# Editing a minibinder against a Bacteroidota protein

The target was the nucleotide modification associated domain-containing protein from Bacteroidota.

Target sequence: MINTETQFDKAIESCKEIFLKKTKDYGTAWRVLRTISVVDQIFIKALRIRNIQNLEERKVDDDVQSEFIGIINYAVIGLVQLKLNNPVVEELSVKQAGDLYDEAVHIAKHTLLNKNHDYGEAWREMSQESFVDLIIVKLLRVKQILNNDGKTLISEGIDANYTDILNYAVFALIMIDEGKHKG

Starting minibinder: MIIIDDGDNLTKEERAIVIKYLMKFAKTGKSFLNDGKPDYSTEEGLKEYKEYLNSQPDEELIELFFEFLDFAV

Structure prediction before any mutation:
Amino acid sequence: MINTETQFDKAIESCKEIFLKKTKDYGTAWRVLRTISVVDQIFIKALRIRNIQNLEERKVDDDVQSEFIGIINYAVIGLVQLKLNNPVVEELSVKQAGDLYDEAVHIAKHTLLNKNHDYGEAWREMSQESFVDLIIVKLLRVKQILNNDGKTLISEGIDANYTDILNYAVFALIMIDEGKHKG
Amino acid sequence: MIIIDDGDNLTKEERAIVIKYLMKFAKTGKSFLNDGKPDYSTEEGLKEYKEYLNSQPDEELIELFFEFLDFAV
Repeated sequence: MINTETQFDKAIESCKEIFLKKTKDYGTAWRVLRTISVVDQIFIKALRIRNIQNLEERKVDDDVQSEFIGIINYAVIGLVQLKLNNPVVEELSVKQAGDLYDEAVHIAKHTLLNKNHDYGEAWREMSQESFVDLIIVKLLRVKQILNNDGKTLISEGIDANYTDILNYAVFALIMIDEGKHKG
Repeated sequence: MIIIDDGDNLTKEERAIVIKYLMKFAKTGKSFLNDGKPDYSTEEGLKEYKEYLNSQPDEELIELFFEFLDFAV
């Protein structure tokens, strides 16, 4: 059996490398984003993947893998922003951002491994289209939570949805890396 | 400190933060072209660009900021 934890860690290593490079080059500009803005950025990427999947003939420049990496990194940013919940914008150092990245990923990894123990690895039988659809469902749930709370900020449920989005995108990267899905 | 969905308006402080990141992006040399103006490699060009950004309405700054995020995230 292929080790899911090892595959998760490998996928995250690739995502984190890009995140840290971007943080070094551009800083942590995402600190200014509200939850709805993070959700919309993930949604844009999910729709780009869906559009590529609907093409009769894919183009050389289509890059589904890069879109899933972006989804993972925005989901991590979403979790970080919920944790910090700070009205004062303060740019984070590369080390601070990396530590917060690891903390968010640790929570998502723990959730994934617990579900894998309880439910097995049925996700390995799922289509790439299904991963995109499930990500979109979770995004819509975040929007519902934000609408139902009015002006009250409640992070419960939002963090669980970000975790699910992150983990579905990691599954998608694993299936691409195995050659079972097109990148 | 949330920029989007404030009815297309930025506070003075929010405008300053957005402009700070757009200037940082310009200094990387990877921002979009402005028909050779301003020259981001020179102090004069960066001053000209900052003046341009300061003259823009909030809506334009927000649009530029999200274009920048495509590179920054």

Nothing here was measured experimentally; all structures and binding effects are computational predictions.

1. With I2W and V73A, the binder was predicted to hold the target about as firmly as the starting design, which remained the current lead. Trp2 reached target Leu33 and Arg34, whereas Ile2 had no steady partner. The smaller Ala73 kept target Tyr74 but lost Trp30 and Ile77, so gains and losses may have cancelled.

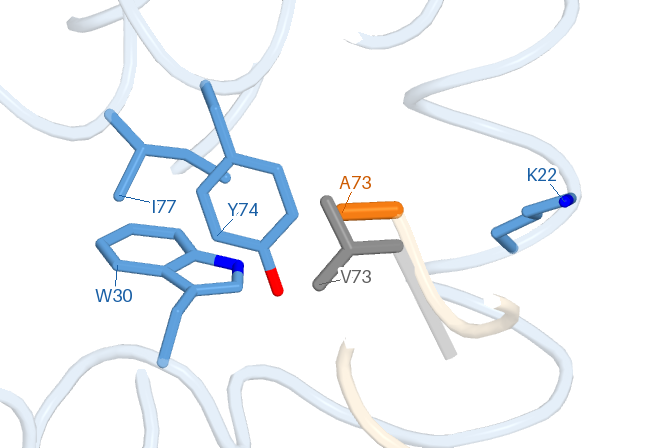
V73A beside target Trp30, Tyr74 and Ile77, with the old side chain gray, the new one orange and target residues blue. These views use one predicted model apiece and draw its polar contacts as dashes; some don't hold up in repeat predictions, and the text doesn't count them.

2. Following K24G and K30L, the modelled complex was less stable. Binder Lys24 had rested against target Tyr26 and formed a salt bridge with Glu91, while binder Lys30 only grazed that tyrosine. The mutant could not be placed reliably. Glycine would remove both Lys24 interactions and might loosen the binder's first helix.

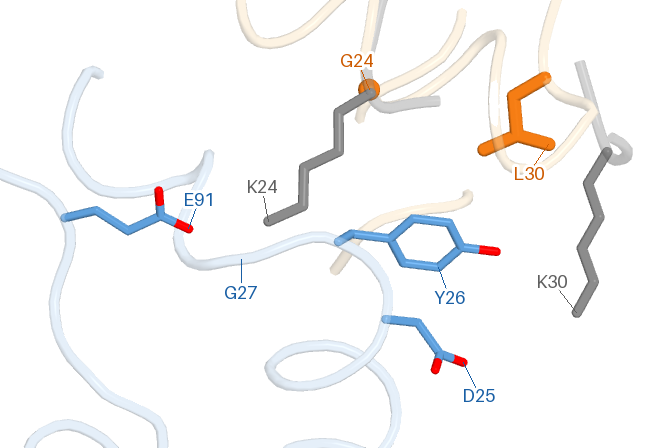
K24G and K30L with target Asp25, Tyr26 and Glu91.

3. Predicted affinity after L69I and V73E stood below that of the current lead. Leu69 had touched target Leu33, and Val73 had nestled against target Trp30, Tyr74 and Ile77. No convincing arrangement emerged, perhaps because a charged glutamate suited that hydrophobic patch poorly.

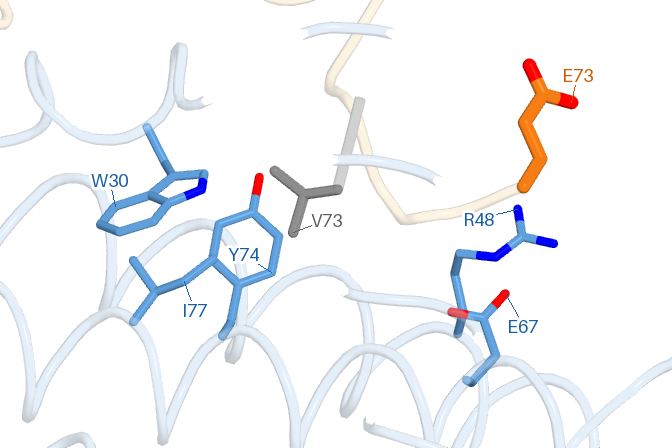
V73E laid onto the earlier pose, near target Trp30, Tyr74 and Ile77.

4. With I3V, F71P and V73I in place, the target was predicted to be engaged about as well as by the current lead. The binder shifted, and Val3 met target Arg34 and Ile36. Position 71 exchanged target Lys22 and Tyr26 for Asn73 and Tyr74, while Ile73 left the hydrophobic patch. The new contacts apparently offset the lost ones.

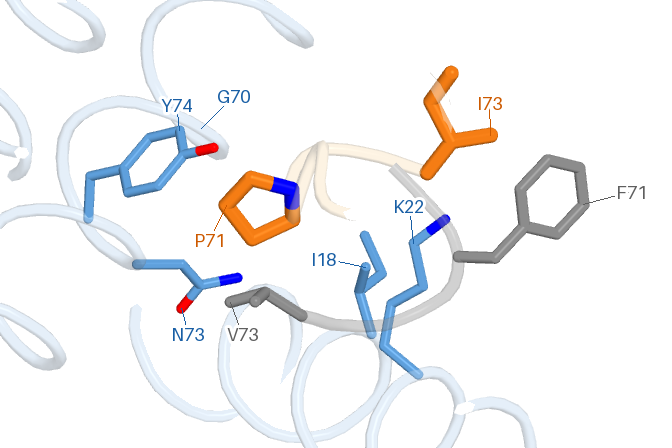
F71P and V73I near target Lys22, Asn73 and Tyr74, with the old binder laid onto the new pose.

5. With M1L, I2Q and Y21F, the binder was expected to hold the target about as firmly. Its previously unengaged first two residues reached target Val32, Val89 and Arg34. Phe21 kept the tyrosine's contacts with target Ala29 and Glu91 and added Thr28, suggesting that the hydroxyl was dispensable in this setting.

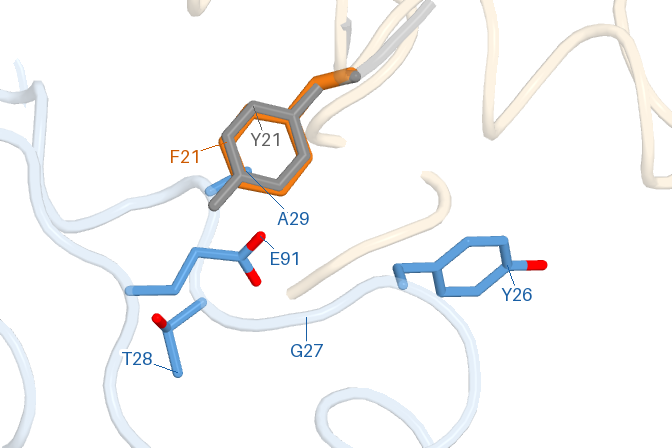
Y21F with target Thr28, Ala29 and Glu91.

6. Following K24R and F25M, the computed complex was about equally stable. Arg24 preserved the lysine's contacts and added hydrogen bonds to the backbone of target Lys24 and Asp25. Met25, however, only brushed target Tyr26, where Phe25 had packed, possibly cancelling any benefit.

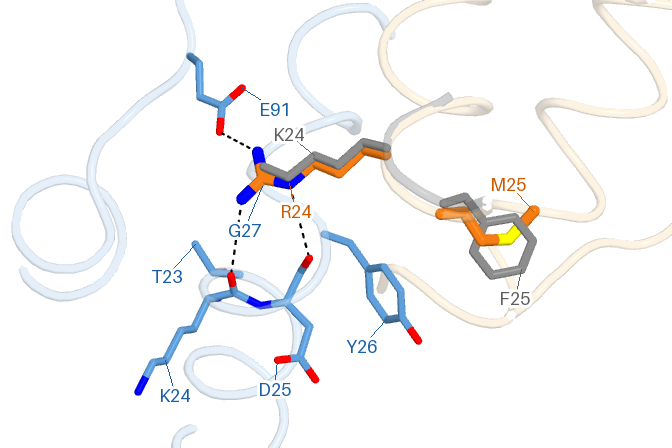
K24R and F25M with target Lys24, Asp25, Tyr26 and Glu91.

7. Predicted affinity after M1W, Y21R and F71D stood far below that of the current lead. Met1 had lacked a steady partner, but Tyr21 had lain against target Ala29 and Glu91, and Phe71 against target Tyr26. Replacing two aromatic rings with charges may have spoiled that packing, though there was no dependable pose to inspect.

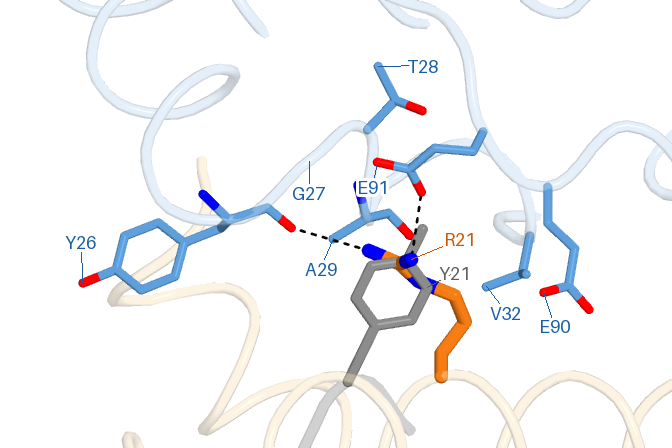
Y21R with target Ala29, Glu90 and Glu91.

8. With M1I and I2F in place, the target was engaged about as well as by the current lead, according to the prediction. Neither original residue had a lasting contact. Phe2 found target Val32 and Ile1 skimmed target Arg34, but extra hydrophobic contact at this tip seemed to add little.

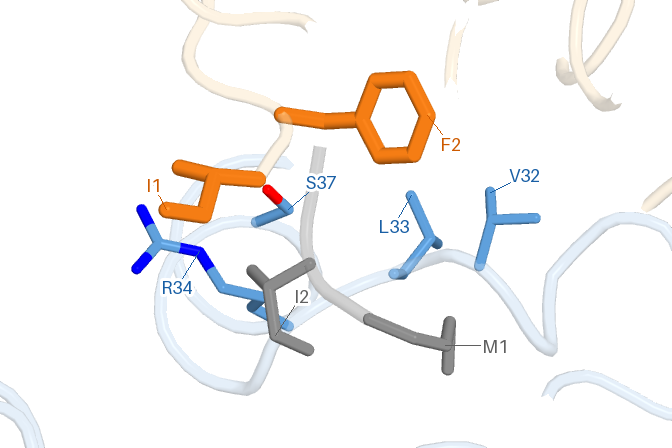
M1I and I2F near target Val32 and Arg34, with the old binder laid onto the new pose.

9. With M1I and I4D, the modelled binder held the target roughly as firmly. Ile1 gained contact with target Arg34, while position 4 remained without a steady partner. Binder Asp5 came near the similarly charged target Asp40, with no evident net cost.

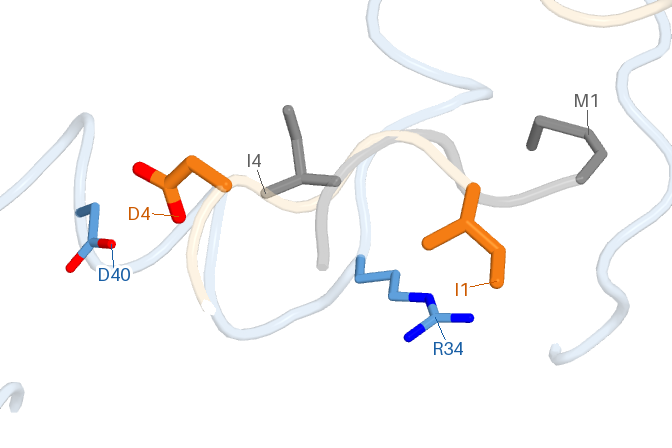
M1I and I4D with target Arg34 and Asp40, the old binder overlaid on the new pose.

10. Following K24R and L69M, the complex was predicted to be more stable, and this mutant became the current lead. Arg24 again added hydrogen bonds to the backbone of target Lys24 and Asp25. In the third helix, flexible Met69 traded target Leu33 for Ala29 and Trp30, and its backbone hydrogen-bonded to target Tyr74. Binder Asp70 also paired with target Lys45. Since K24R had been neutral alongside F25M, either methionine at 69 helped or arginine paid off with Phe25 intact, or both.

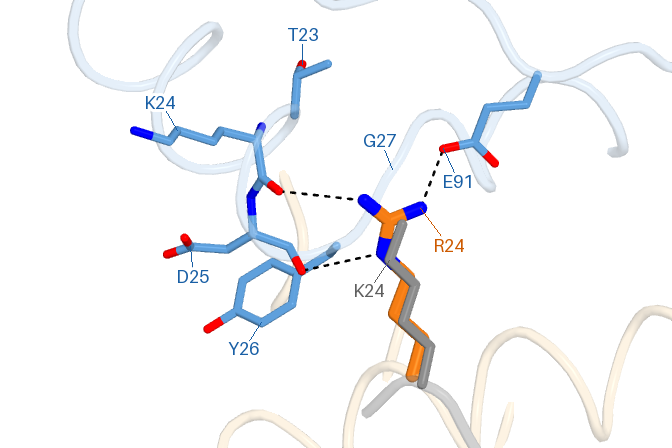
K24R with target Lys24, Asp25, Tyr26 and Glu91.

11. Computed affinity after D6K, F32P and F71Y stood above that of the current lead, and all three edits were carried forward. Loop positions 6 and 32 made no steady target contact before or after. Tyr71 kept its backbone hydrogen bond to target Lys22 but no longer leaned on Tyr26. Elsewhere, binder Lys30 gained a salt bridge to target Asp25, and the Val73 backbone bonded to target Lys22. Proline may have stiffened the loop carrying Lys30, but no edit was tested alone.

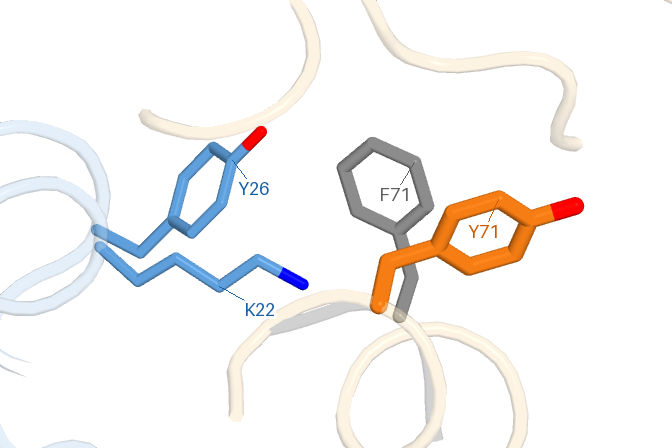
F71Y with target Lys22 and Tyr26.

12. With D5E and Y21Q in place, predicted engagement of the target was far worse than by the current lead. Glu5 kept the salt bridge to target Arg34 but lost the packing against it. Gln21 reproduced the tyrosine's contacts with target Ala29 and Glu91, yet nearby binder Arg24 lost its bonds to the target backbone. The ring may have helped position its neighbours.

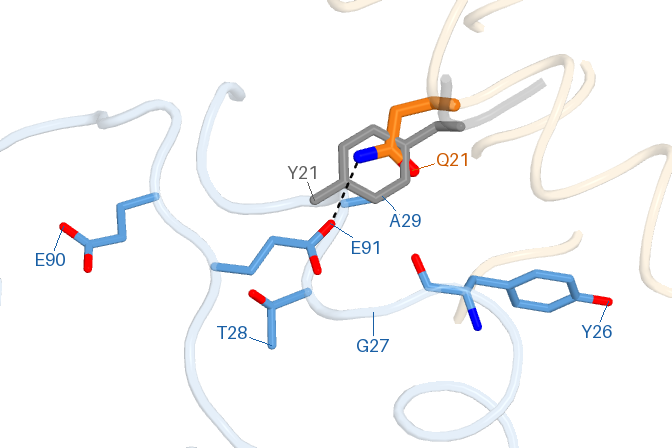
Y21Q with target Tyr26, Ala29 and Glu91.

13. With K20N, F66M and Y71Q, the binder was predicted to hold the target far less firmly. Position 20 lost only a glancing contact with target Glu90, Met66 kept target Leu33 and Ser37 and added Gln41, and Gln71 retained the bond to target Lys22. These local changes hardly explained the drop. The cost may have lain elsewhere, as binder Arg24 and Lys30 both let go of target Asp25.

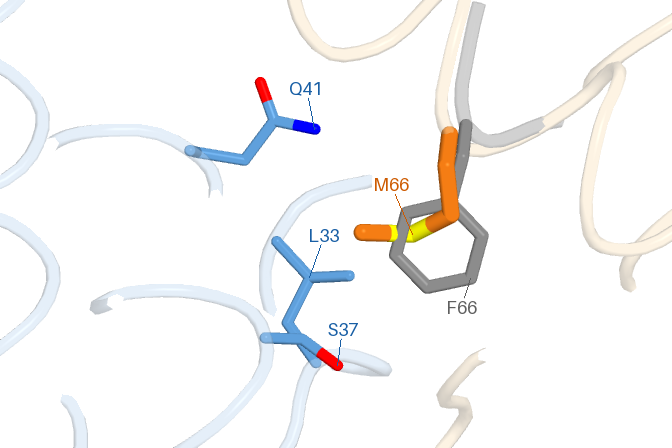
F66M with target Leu33, Ser37 and Gln41.

14. Following Y21F, R24H and F65Y, the modelled complex was far less stable. Phe21 could not hydrogen-bond to target Glu91, and the shorter His24 kept target Tyr26 but lost arginine's salt bridge and hydrogen bonds. Tyr65 added a bond to the backbone of target Ala29, and the binder shifted. Y21F had been tolerated earlier, which cast suspicion on the other edits, although the surrounding design had since changed.

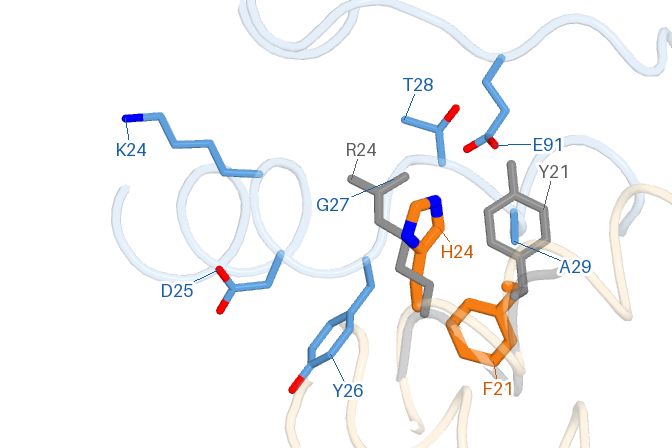
R24H and Y21F with target Asp25, Tyr26, Ala29 and Glu91.

15. Expected affinity after D5E, Y21H and R24K stood far below that of the current lead. Glu5 kept both interactions with target Arg34, while His21 touched target Ala29 and Glu91 without the hydrogen bond. Binder Lys24 retained only the salt bridge to target Glu91. Lysine's single amino group apparently could not reproduce arginine's network, though the other edits may have shared the blame.

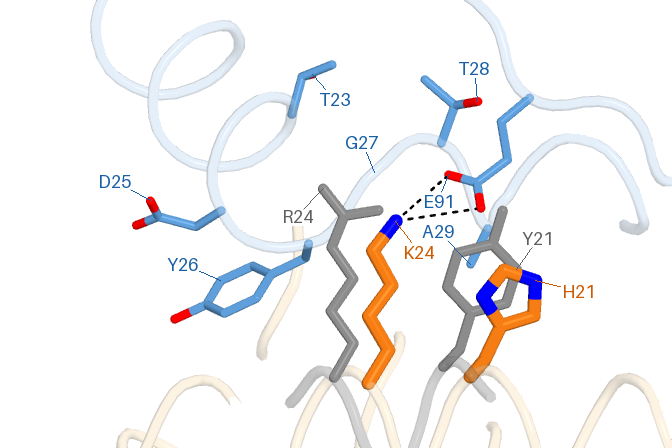
R24K and Y21H with target Asp25, Tyr26, Ala29 and Glu91.

16. With F65L, A72W and V73I in place, the target was predicted to be engaged far worse than by the current lead. Phe65 had covered target Ala29 and Val32, Ala72 had sat against target Tyr26, and Val73 against target Asn73, Tyr74 and Ile77. The mutant's placement was uncertain; a bulky tryptophan in alanine's space may have crowded the interface.

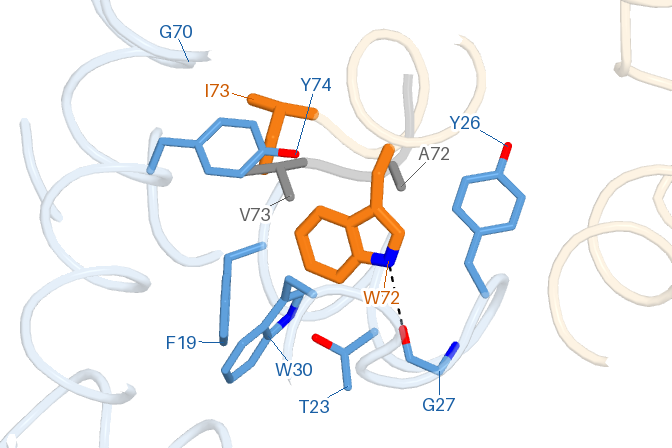
V73I and A72W with target Tyr26, Trp30 and Tyr74.

The best design overall was mutant 11, which carried D6K, K24R, F32P, L69M and F71Y. It was predicted to bind far better than the starting design, through a confidently modelled interface.

Final sequence: MIIIDKGDNLTKEERAIVIKYLMRFAKTGKSPLNDGKPDYSTEEGLKEYKEYLNSQPDEELIELFFEFMDYAV

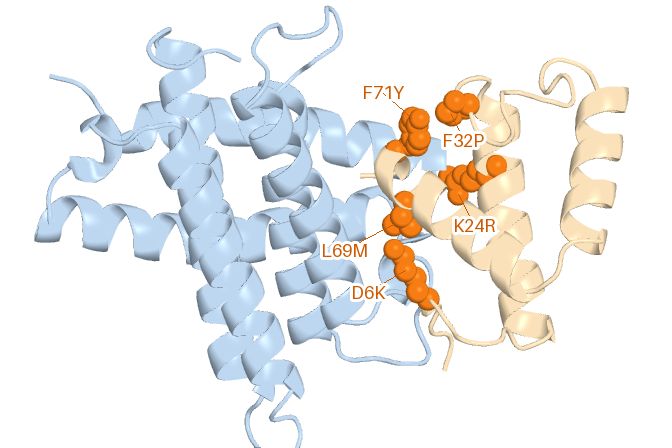
The final complex, with the target pale blue, the binder pale orange and side chains that differ from the start as orange spheres.

For this target, the predictions favored a hydrophobic core edged with polar bonds. Binder Phe25, Phe65, Phe66, Phe68 and Met69 covered the target's surface around Tyr26, Ala29, Trp30, Val32 and Leu33, with a small alanine at 72 and valine at 73 completing the fit. Arginine was the preferred residue at binder position 24, where it reached both target Glu91 and the nearby backbone, supported by tyrosine at 21. At the edges, binder Asp5 paired with target Arg34, binder Lys30 with target Asp25, and binder Asp70 with target Lys45 and Arg48.

The predictions disfavored mutants that shortened binder residue 24, replaced Tyr21 with glutamine, histidine or arginine, put acids at 71 or 73, enlarged Ala72, or removed the rings at 66 and 71 together. Reworking the first four residues brought no predicted gain. Because every mutant combined edits, each of these single-position preferences remains an inference.